# Side chains at the interface of a minibinder and a YheC/D-like protein

The target is a YheC/D-like protein from Paenibacillus: MKDGSYIGSKWKKTAVIRKDMRLAPFIPETVRMSEHSLRSMLDHYGMVYVKPEYGTYGNGVMRAERSPYGYMYQVGEKASEHDSLKSLYQSILKDAGGKKYLVQRGIHLLRHKGKRFDLRVMAQLSPQGRWETTGVIGRVAAEGKIVTNYHSGGELVPAELLLAPYTGRVRDKLAQLEGLGAIAGHAMQRKYPGVYKIGLDIAMESNLKPWILEVNTRPDPYIFRKHPNPKIFRKIRRYERTYANKT

The starting minibinder is: MDEDDAEERYDREVKEFAKLVARELGIEDEDDAEFKAEFMYSLIETFGYSEEEALRQLRRWFG

Computed backbone of the complex, before any changes:
């Protein structure tokens, strides 16, 4: 790891925030992949995400699930069925290409016009030295895909437009997400002092409980140019400039 | 468009939408009206709604 502000391991970043008691309830169970852990997690949760420990843009993310006749899994738009856990695991290993993978409790994502979405929460250290959430934006998956990342053909939508069909208390829900962003940023910086910004990938399930799926320490600020409120991107860039010489 | 011009346009349009939203939805709280006006702006800019379509959508969500 060459950049003092960059932490590539999803495992290490999840471990940091899991130790914070205010964040732990919002973190889906995440384990290193083995045949045993994949079986245990599928038995417990029925559906899991299988994701590389290292990587960006949702590359290599798989969705695996129990079915009446065995197991299903999807990589990209390709889906397959398996009649045994062993067959499923071997197929996943082949697609993993020798890389280290994690198994994470699956959260059934909310949908916008039939497409899955999650939320990106951007949090940054302010010029006054306080962690603040500087932006929240929705990421809507491309048709038929399991990843919502914009670089994989997804669409960027203001979070409020995605949440309004599900709740009349949109302001309160945004405030909850903003609180999680600030807490997570502080926790990450305490472990990794060179971190001045993070991006949380947050899933909302049907009961609107937020789940922190991932922490990114080099989040792309330019996705916020798509937000119709121009003050958001301008603030994000201003906060970045405050700490540019320290990264 | 200059970043200062974009913010000025945003502020101006949101203030005008807040008056419209307050009147059309019967909102007395100015902060709530402004919050919902930001919704109206976002519906127009992101989804291409007309003002009439945006107001109808706000009524469905918050009326």
């Amino acid at each position: 790891m060459k950049d003092g502000s960059y932490i590539g391991s999803k495992w290490k970043k999840t471990a940091v925030i899991r130790k914070d008691m205010r964040l732990a309830p919002f973190i889906p169970e995440t384990v290193r992949m083995s045949e045993h852990s994949l079986r245990s997690m599928l038995d417990h949760y029925g559906m899991v995400y299988v994701k590389p420990e290292y990587g960006t843009y949702g590359n290599g993310v798989m969705r695996a699930e129990r079915s009446p006749y065995g197991y299903m899994y999807q990589v990209g738009e390709k889906a397959s069925e398996h009649d045994s856990l062993k067959s499923l695991y071997q197929s996943i290993l082949k697609d993993a290409g020798g890389k280290k993978y994690l198994v994470q409790r699956g959260i059934h994502l909310l949908r916008h016009k039939g497409k899955r979405f999650d939320l990106r929460v951007m949090a940054q250290l302010s010029p006054q030295g306080r962690w603040e959430t500087t932006g929240v934006i929705g990421r809507v998956a491309a048709e038929g895909k399991i990843v919502t990342n914009y670089h994989s053909g997804g669409e960027l939508v203001p979070a409020e437009l995605l949440l309004a069909p599900y709740t009349g208390r949109v302001r309160d829900k945004l405030a909850q997400l903003e609180g999680l962003g600030a807490i997570a940023g502080h926790a990450m910086q305490r472990k990794y002092p060179g971190v001045y910004k993070i991006g949380l990938d947050i899933a909302m399930e049907s009961n609107l409980k937020p789940w922190i799926l991932e922490v990114n320490t080099r989040p792309d600020p330019y996705i916020f140019r798509k937000h119709p409120n121009p003050k958001i991107f301008r603030k994000i860039r201003r906060y970045e400039r405050t700490y540019a010489n320290k990264t | 468009m200059d970043e200062d011009d974009a913010e000025e346009r945003y502020d101006r349009e949101v203030k005008e939408f807040a008056k419209l939203v307050a009147r059309e939805l019967g909102i007395e709280d100015e902060d709530d009206a402004e919050f919902k006006a930001e919704f109206m702006y976002s519906l127009i800019e992101t989804f291409g709604y007309s003002e009439e379509e945006a107001l109808r959508q706000l009524r469905r969500w918050f009326g």

Every structure and every reported effect on binding is a computational prediction, not an experimental measurement.

## The second helix and its neighbors

Binder F47, on the second helix, rests against target H112, V157 and L161. What happens with F to K at position 47?

Result: The calculation strongly disfavors the variant and finds no reliable bound arrangement. A charged side chain probably suits this largely nonpolar patch poorly.

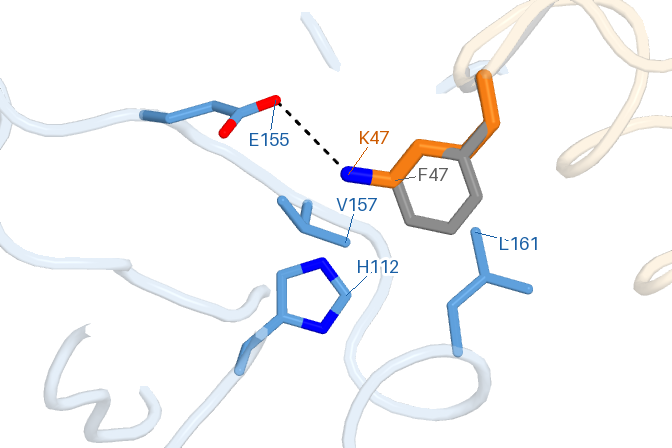
F to K at position 47 is shown near target H112, V157 and L161, with the old side chain gray, the new one orange and target residues blue. Each close-up shows one of several predicted models, with close polar atoms joined by dashes; the description keeps to bonds found in a majority of the models.

Binder D31 and target R171 share a backbone hydrogen bond. What does D to E at position 31 do?

Result: The calculation is indifferent, so the starting design remains the template, the best design so far. E31 keeps the same bond, and its extra length brings no evident gain.

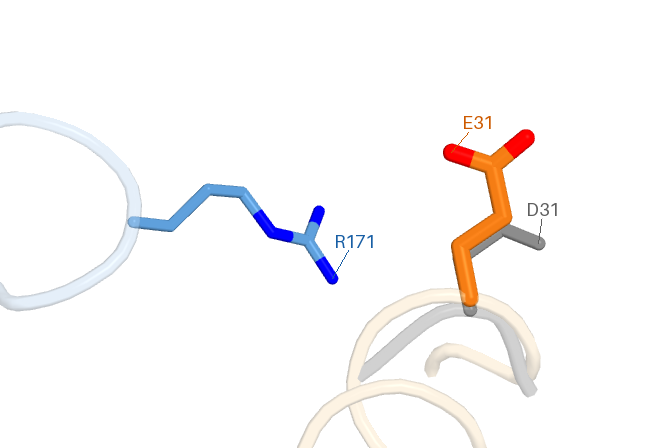
D to E at position 31 is shown beside target R171.

Binder D32 grazes target R171, while binder F35 lies against target R171 and L174. How do D to E at position 32 and F to Y at position 35 fare together?

Result: The pair is strongly disfavored, and the binder cannot be placed with confidence. Both replacements look conservative, and this variant cannot tell us which matters.

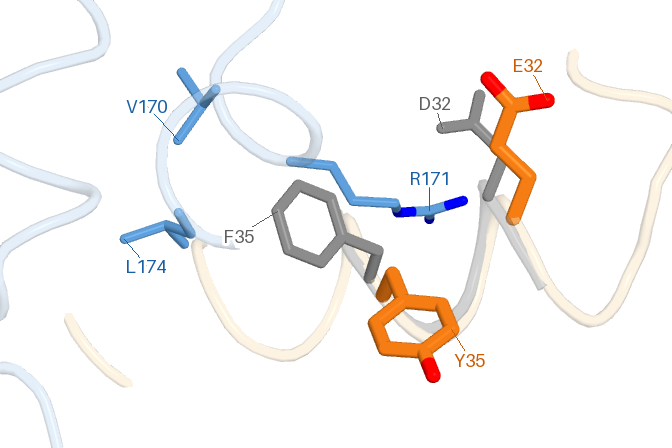
D to E at position 32 and F to Y at position 35 are overlaid on the template's pose near target V170, R171 and L174.

On the first helix, binder Y10 hydrogen-bonds to target N229 and touches P230. What if Y to Q at position 10 accompanies F to W at position 35, the binder's contact with target R171 and L174?

Result: This variant is heavily disfavored, with no dependable model of the complex. Losing one ring or enlarging the other could be responsible.

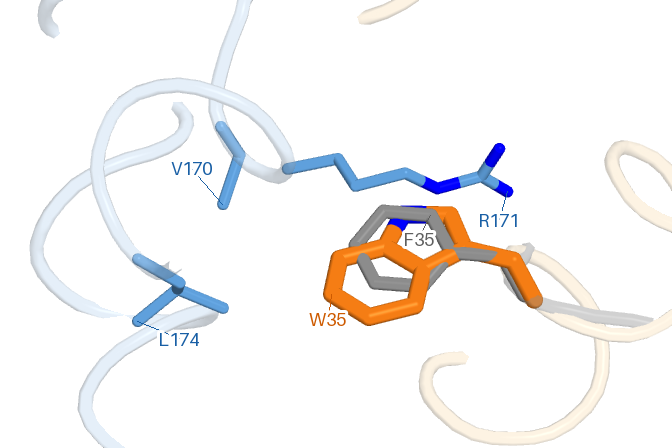
F to W at position 35 is superimposed on the template's pose beside target V170, R171 and L174.

Binder Y41 leans on target P228. What comes of Y to F at position 41, combined with F to Y at position 35 beside target R171 and L174?

Result: Neither design is preferred, and the template stays. F41 still meets target P228. Y35 hydrogen-bonds to the backbone of target R171 but leaves L174, while binder F39 loses target L161 and A164. Since tyrosine is tolerated here, suspicion for the earlier loss shifts toward E32, though it is never tested alone.

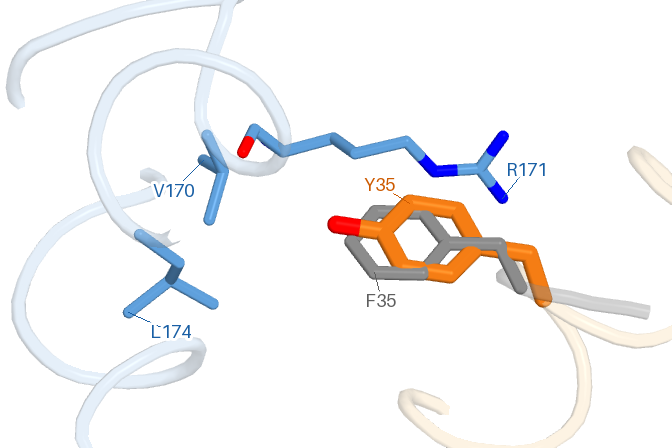
F to Y at position 35 is shown with target V170, R171 and L174.

## The third helix and the surface around target L161

Binder R56, on the third helix, has no lasting contact with the target. Does R to E at position 56 matter?

Result: The charge reversal is neutral in the calculation and is not kept. E56 also stays clear of the target, which probably explains the indifference.

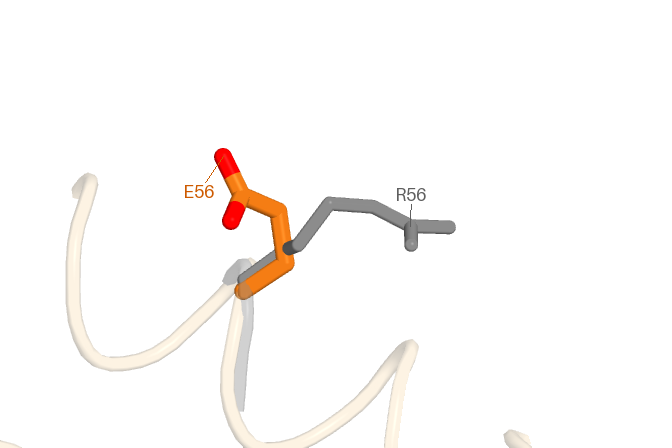
R to E at position 56 is shown, with no target residue near enough to draw.

Binder F39 spans target E160, L161, A164 and V170, and binder D32 brushes target R171. What follows from D to Y at position 32 with F to S at position 39?

Result: The calculation strongly disfavors the combination and yields no trustworthy docked structure. Small, polar serine may leave nonpolar surface uncovered, but the lost aspartate is an equally open explanation.

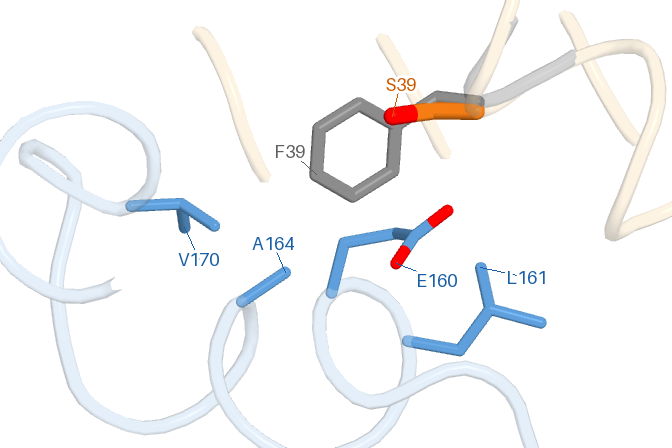
F to S at position 39 is overlaid on the template's pose near target E160, L161, A164 and V170.

Binder S42 touches only target L161. What about S to M at position 42, together with D to E at position 31, where the backbone bond to target R171 forms?

Result: This variant is favored by the calculation and becomes the template. M42 reaches target P158, E160, L161, H227 and P228, although binder F39 loses L161. E31 retains its bond and is neutral alone, so methionine likely supplies the gain, its long, flexible side chain filling space that serine leaves empty.

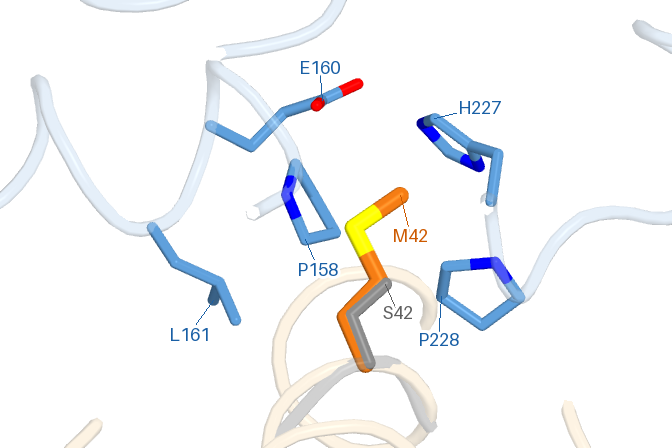
S to M at position 42 is shown among target P158, E160, L161, H227 and P228.

Binder W61 covers target L161, A164 and P165, and binder Y10 sits against target N229 and P230. How does the design respond to Y to V at position 10 plus W to D at position 61?

Result: It is sharply disfavored, and no convincing complex emerges. Aspartate is a poor chemical match for the surface under W61, but two aromatic rings go at once, so neither replacement can be singled out.

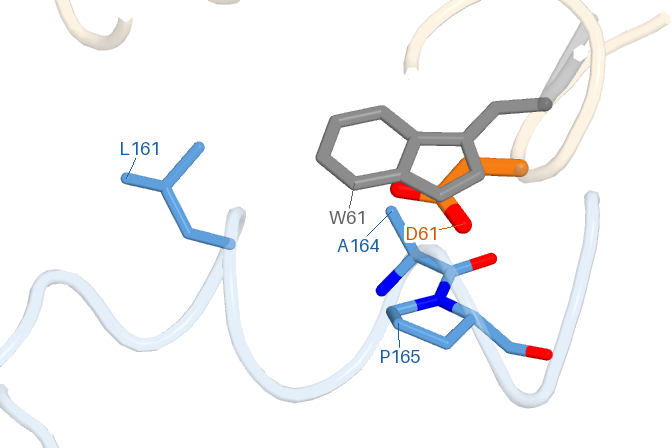
W to D at position 61 is superimposed on the template's pose beside target L161, A164 and P165.

Binder L43 meets target L161, which binder F47 also touches along with target H112 and V157. What is the effect of L to M at position 43 and F to S at position 47?

Result: The calculation disfavors the pair. M43 holds on to target L161, but S47 only skims it. Binder M42, E45 and T46 lose target H227, P228 and L161, respectively. Binder F62 gains target G168, while binder E38 comes near the like-charged target E160. Reduced nonpolar coverage at position 47 is a plausible cause, though not an isolated one.

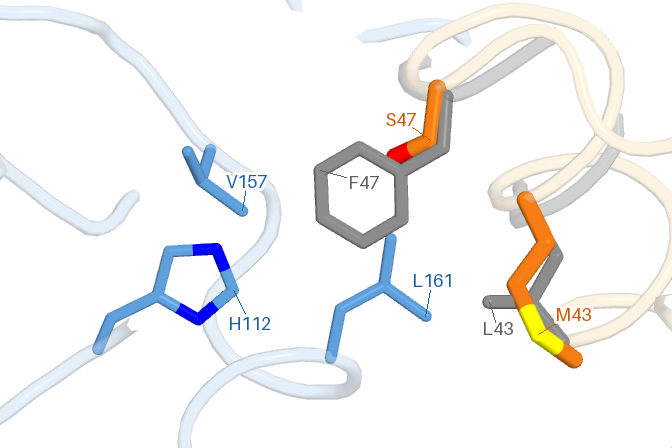
L to M at position 43 and F to S at position 47 are shown near target H112, V157 and L161.

In the template, binder F39 contacts target E160, A164 and V170. What does F to I at position 39 bring?

Result: Isoleucine is strongly favored, and this variant is the new template. I39 itself touches only target E160, so its own contacts do not explain the gain. Elsewhere, binder E31 forms a salt bridge with target R171, binder F35 reaches target E160 and binder F62 meets target G168, while binder M42 loses target H227. A smaller nonpolar side chain may let its neighbors settle more comfortably.

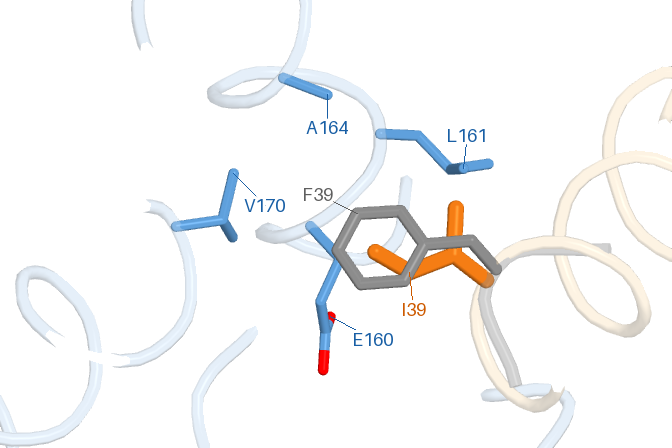
F to I at position 39 is shown with target E160, L161, A164 and V170.

## The first helix and the target loop at N229

Binder Y10 lies against target N229 and P230, and binder E31 now pairs with target R171. Where do Y to W at position 10 and E to L at position 31 lead?

Result: The calculation rates the variant about level with the template, which stays. W10 extends along target P228 through K231, and binder M42 regains target H227. L31 has a backbone hydrogen bond to target R171 in place of the salt bridge. A gain and a loss may cancel, or both replacements may matter little.

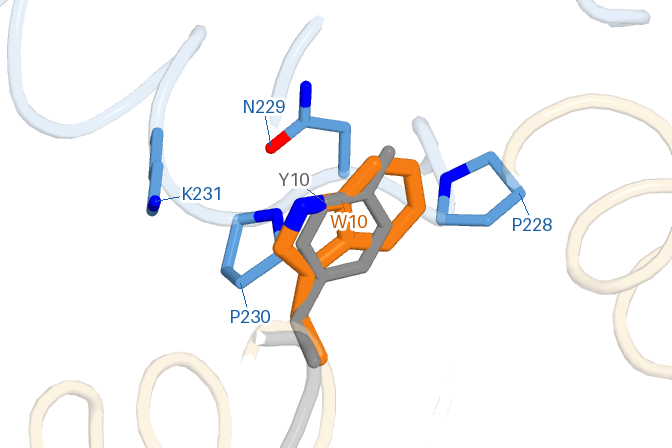
Y to W at position 10 is shown beside target P228, N229, P230 and K231.

With the binder's tyrosine still against target N229 and P230, what does Y to R at position 10 do alone?

Result: Arginine is strongly disfavored. It keeps target N229 but leaves P230, as does binder A6, and it brings positive charge near target K231. Repulsion and lost ring packing probably both contribute.

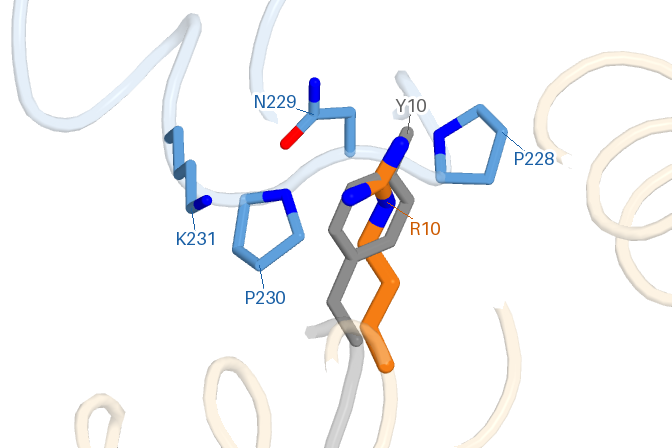
Y to R at position 10 is shown near target P228, N229, P230 and K231.

And what of Y to N at position 10, an uncharged replacement for that same contact with target N229 and P230?

Result: Here too the calculation strongly disfavors the variant. N10 touches only target P230, and binder E7 no longer lies snugly against target R234. Charge therefore cannot be the whole story at this position. The likelier common need is a broad aromatic face, which tyrosine and tryptophan both offer.

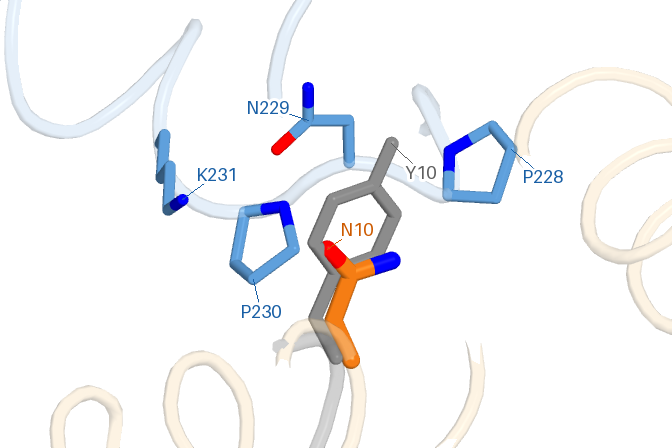
Y to N at position 10 is shown with target P228, N229, P230 and K231.

## The edges of the second helix

Binder D29, in the loop before this helix, makes no persistent target contact. What changes with D to E at position 29?

Result: The calculation shows no real preference, and the template is retained. E29 does form a salt bridge with target R171. Perhaps this adds little because the template's E31 already pairs with that arginine.

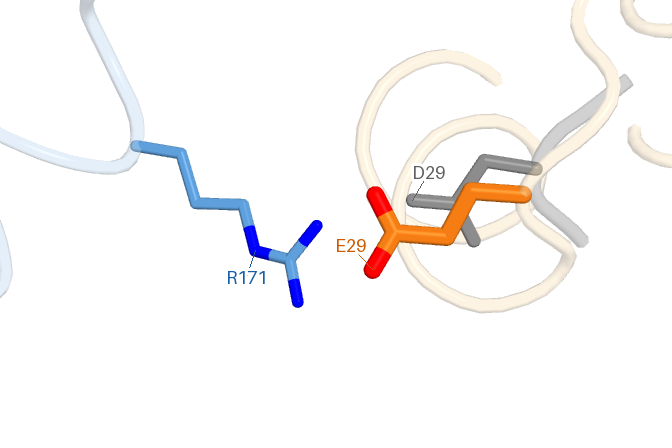
D to E at position 29 is shown beside target R171.

Binder F47 still rests on target H112, V157 and L161. How does F to L at position 47 compare?

Result: Leucine is neither favored nor disfavored, and phenylalanine stays. L47 contacts only target L161, which binder T46 loses. Set beside the lysine and serine variants, this suggests that nonpolar bulk matters more here than an aromatic ring.

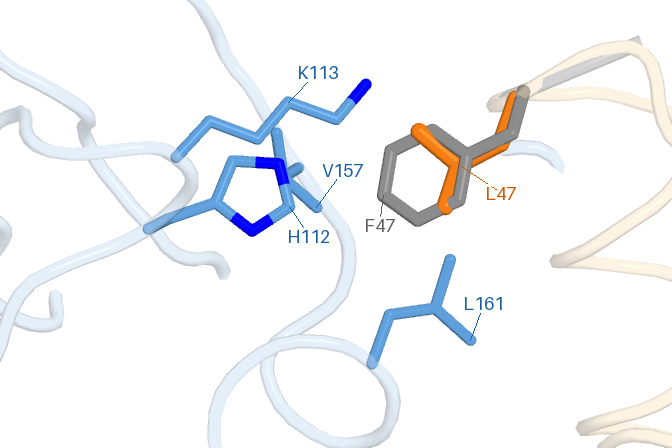
F to L at position 47 is shown near target H112, K113, V157 and L161.

## The whole interface

The best design carries D to E at position 31, F to I at position 39 and S to M at position 42. The calculation strongly favors it over the start and models its interface with confidence.

Its sequence is: MDEDDAEERYDREVKEFAKLVARELGIEDEEDAEFKAEIMYMLIETFGYSEEEALRQLRRWFG

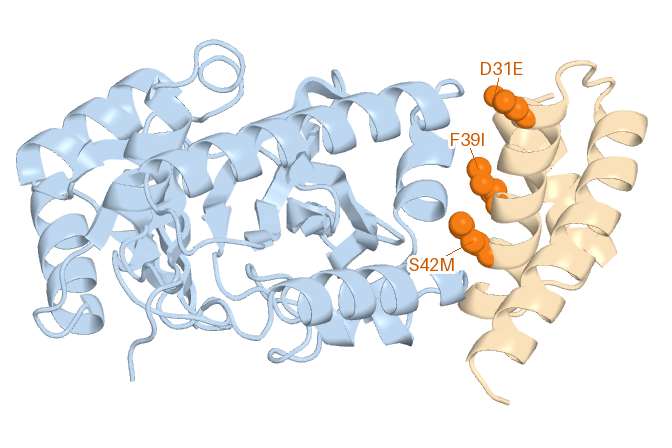
The final complex is shown with the target pale blue, the binder pale orange and side chains that differ from the start as orange spheres.

What does this target want? The predictions favor nonpolar coverage around target L161, supplied by binder M42, L43, T46, F47 and W61. Fit seems to count for more than size: long methionine suits position 42, compact isoleucine beats phenylalanine at 39, and either phenylalanine or leucine serves at 47. They also favor an aromatic ring at binder position 10, against target N229 and P230.

Binder F35 covers target V170, R171 and L174, and acidic binder residues 3, 4, 7, 11 and 31 pair with target R234, K231 and R171. The first helix's acids are untested, and an added salt bridge to R171 brings no predicted gain.

The predictions argue against lysine at binder position 47 and against arginine or asparagine at 10. With less certainty, because the replacements come in pairs, they also discourage serine at 39 or 47, aspartate at 61, tryptophan at 35 and replacing D32.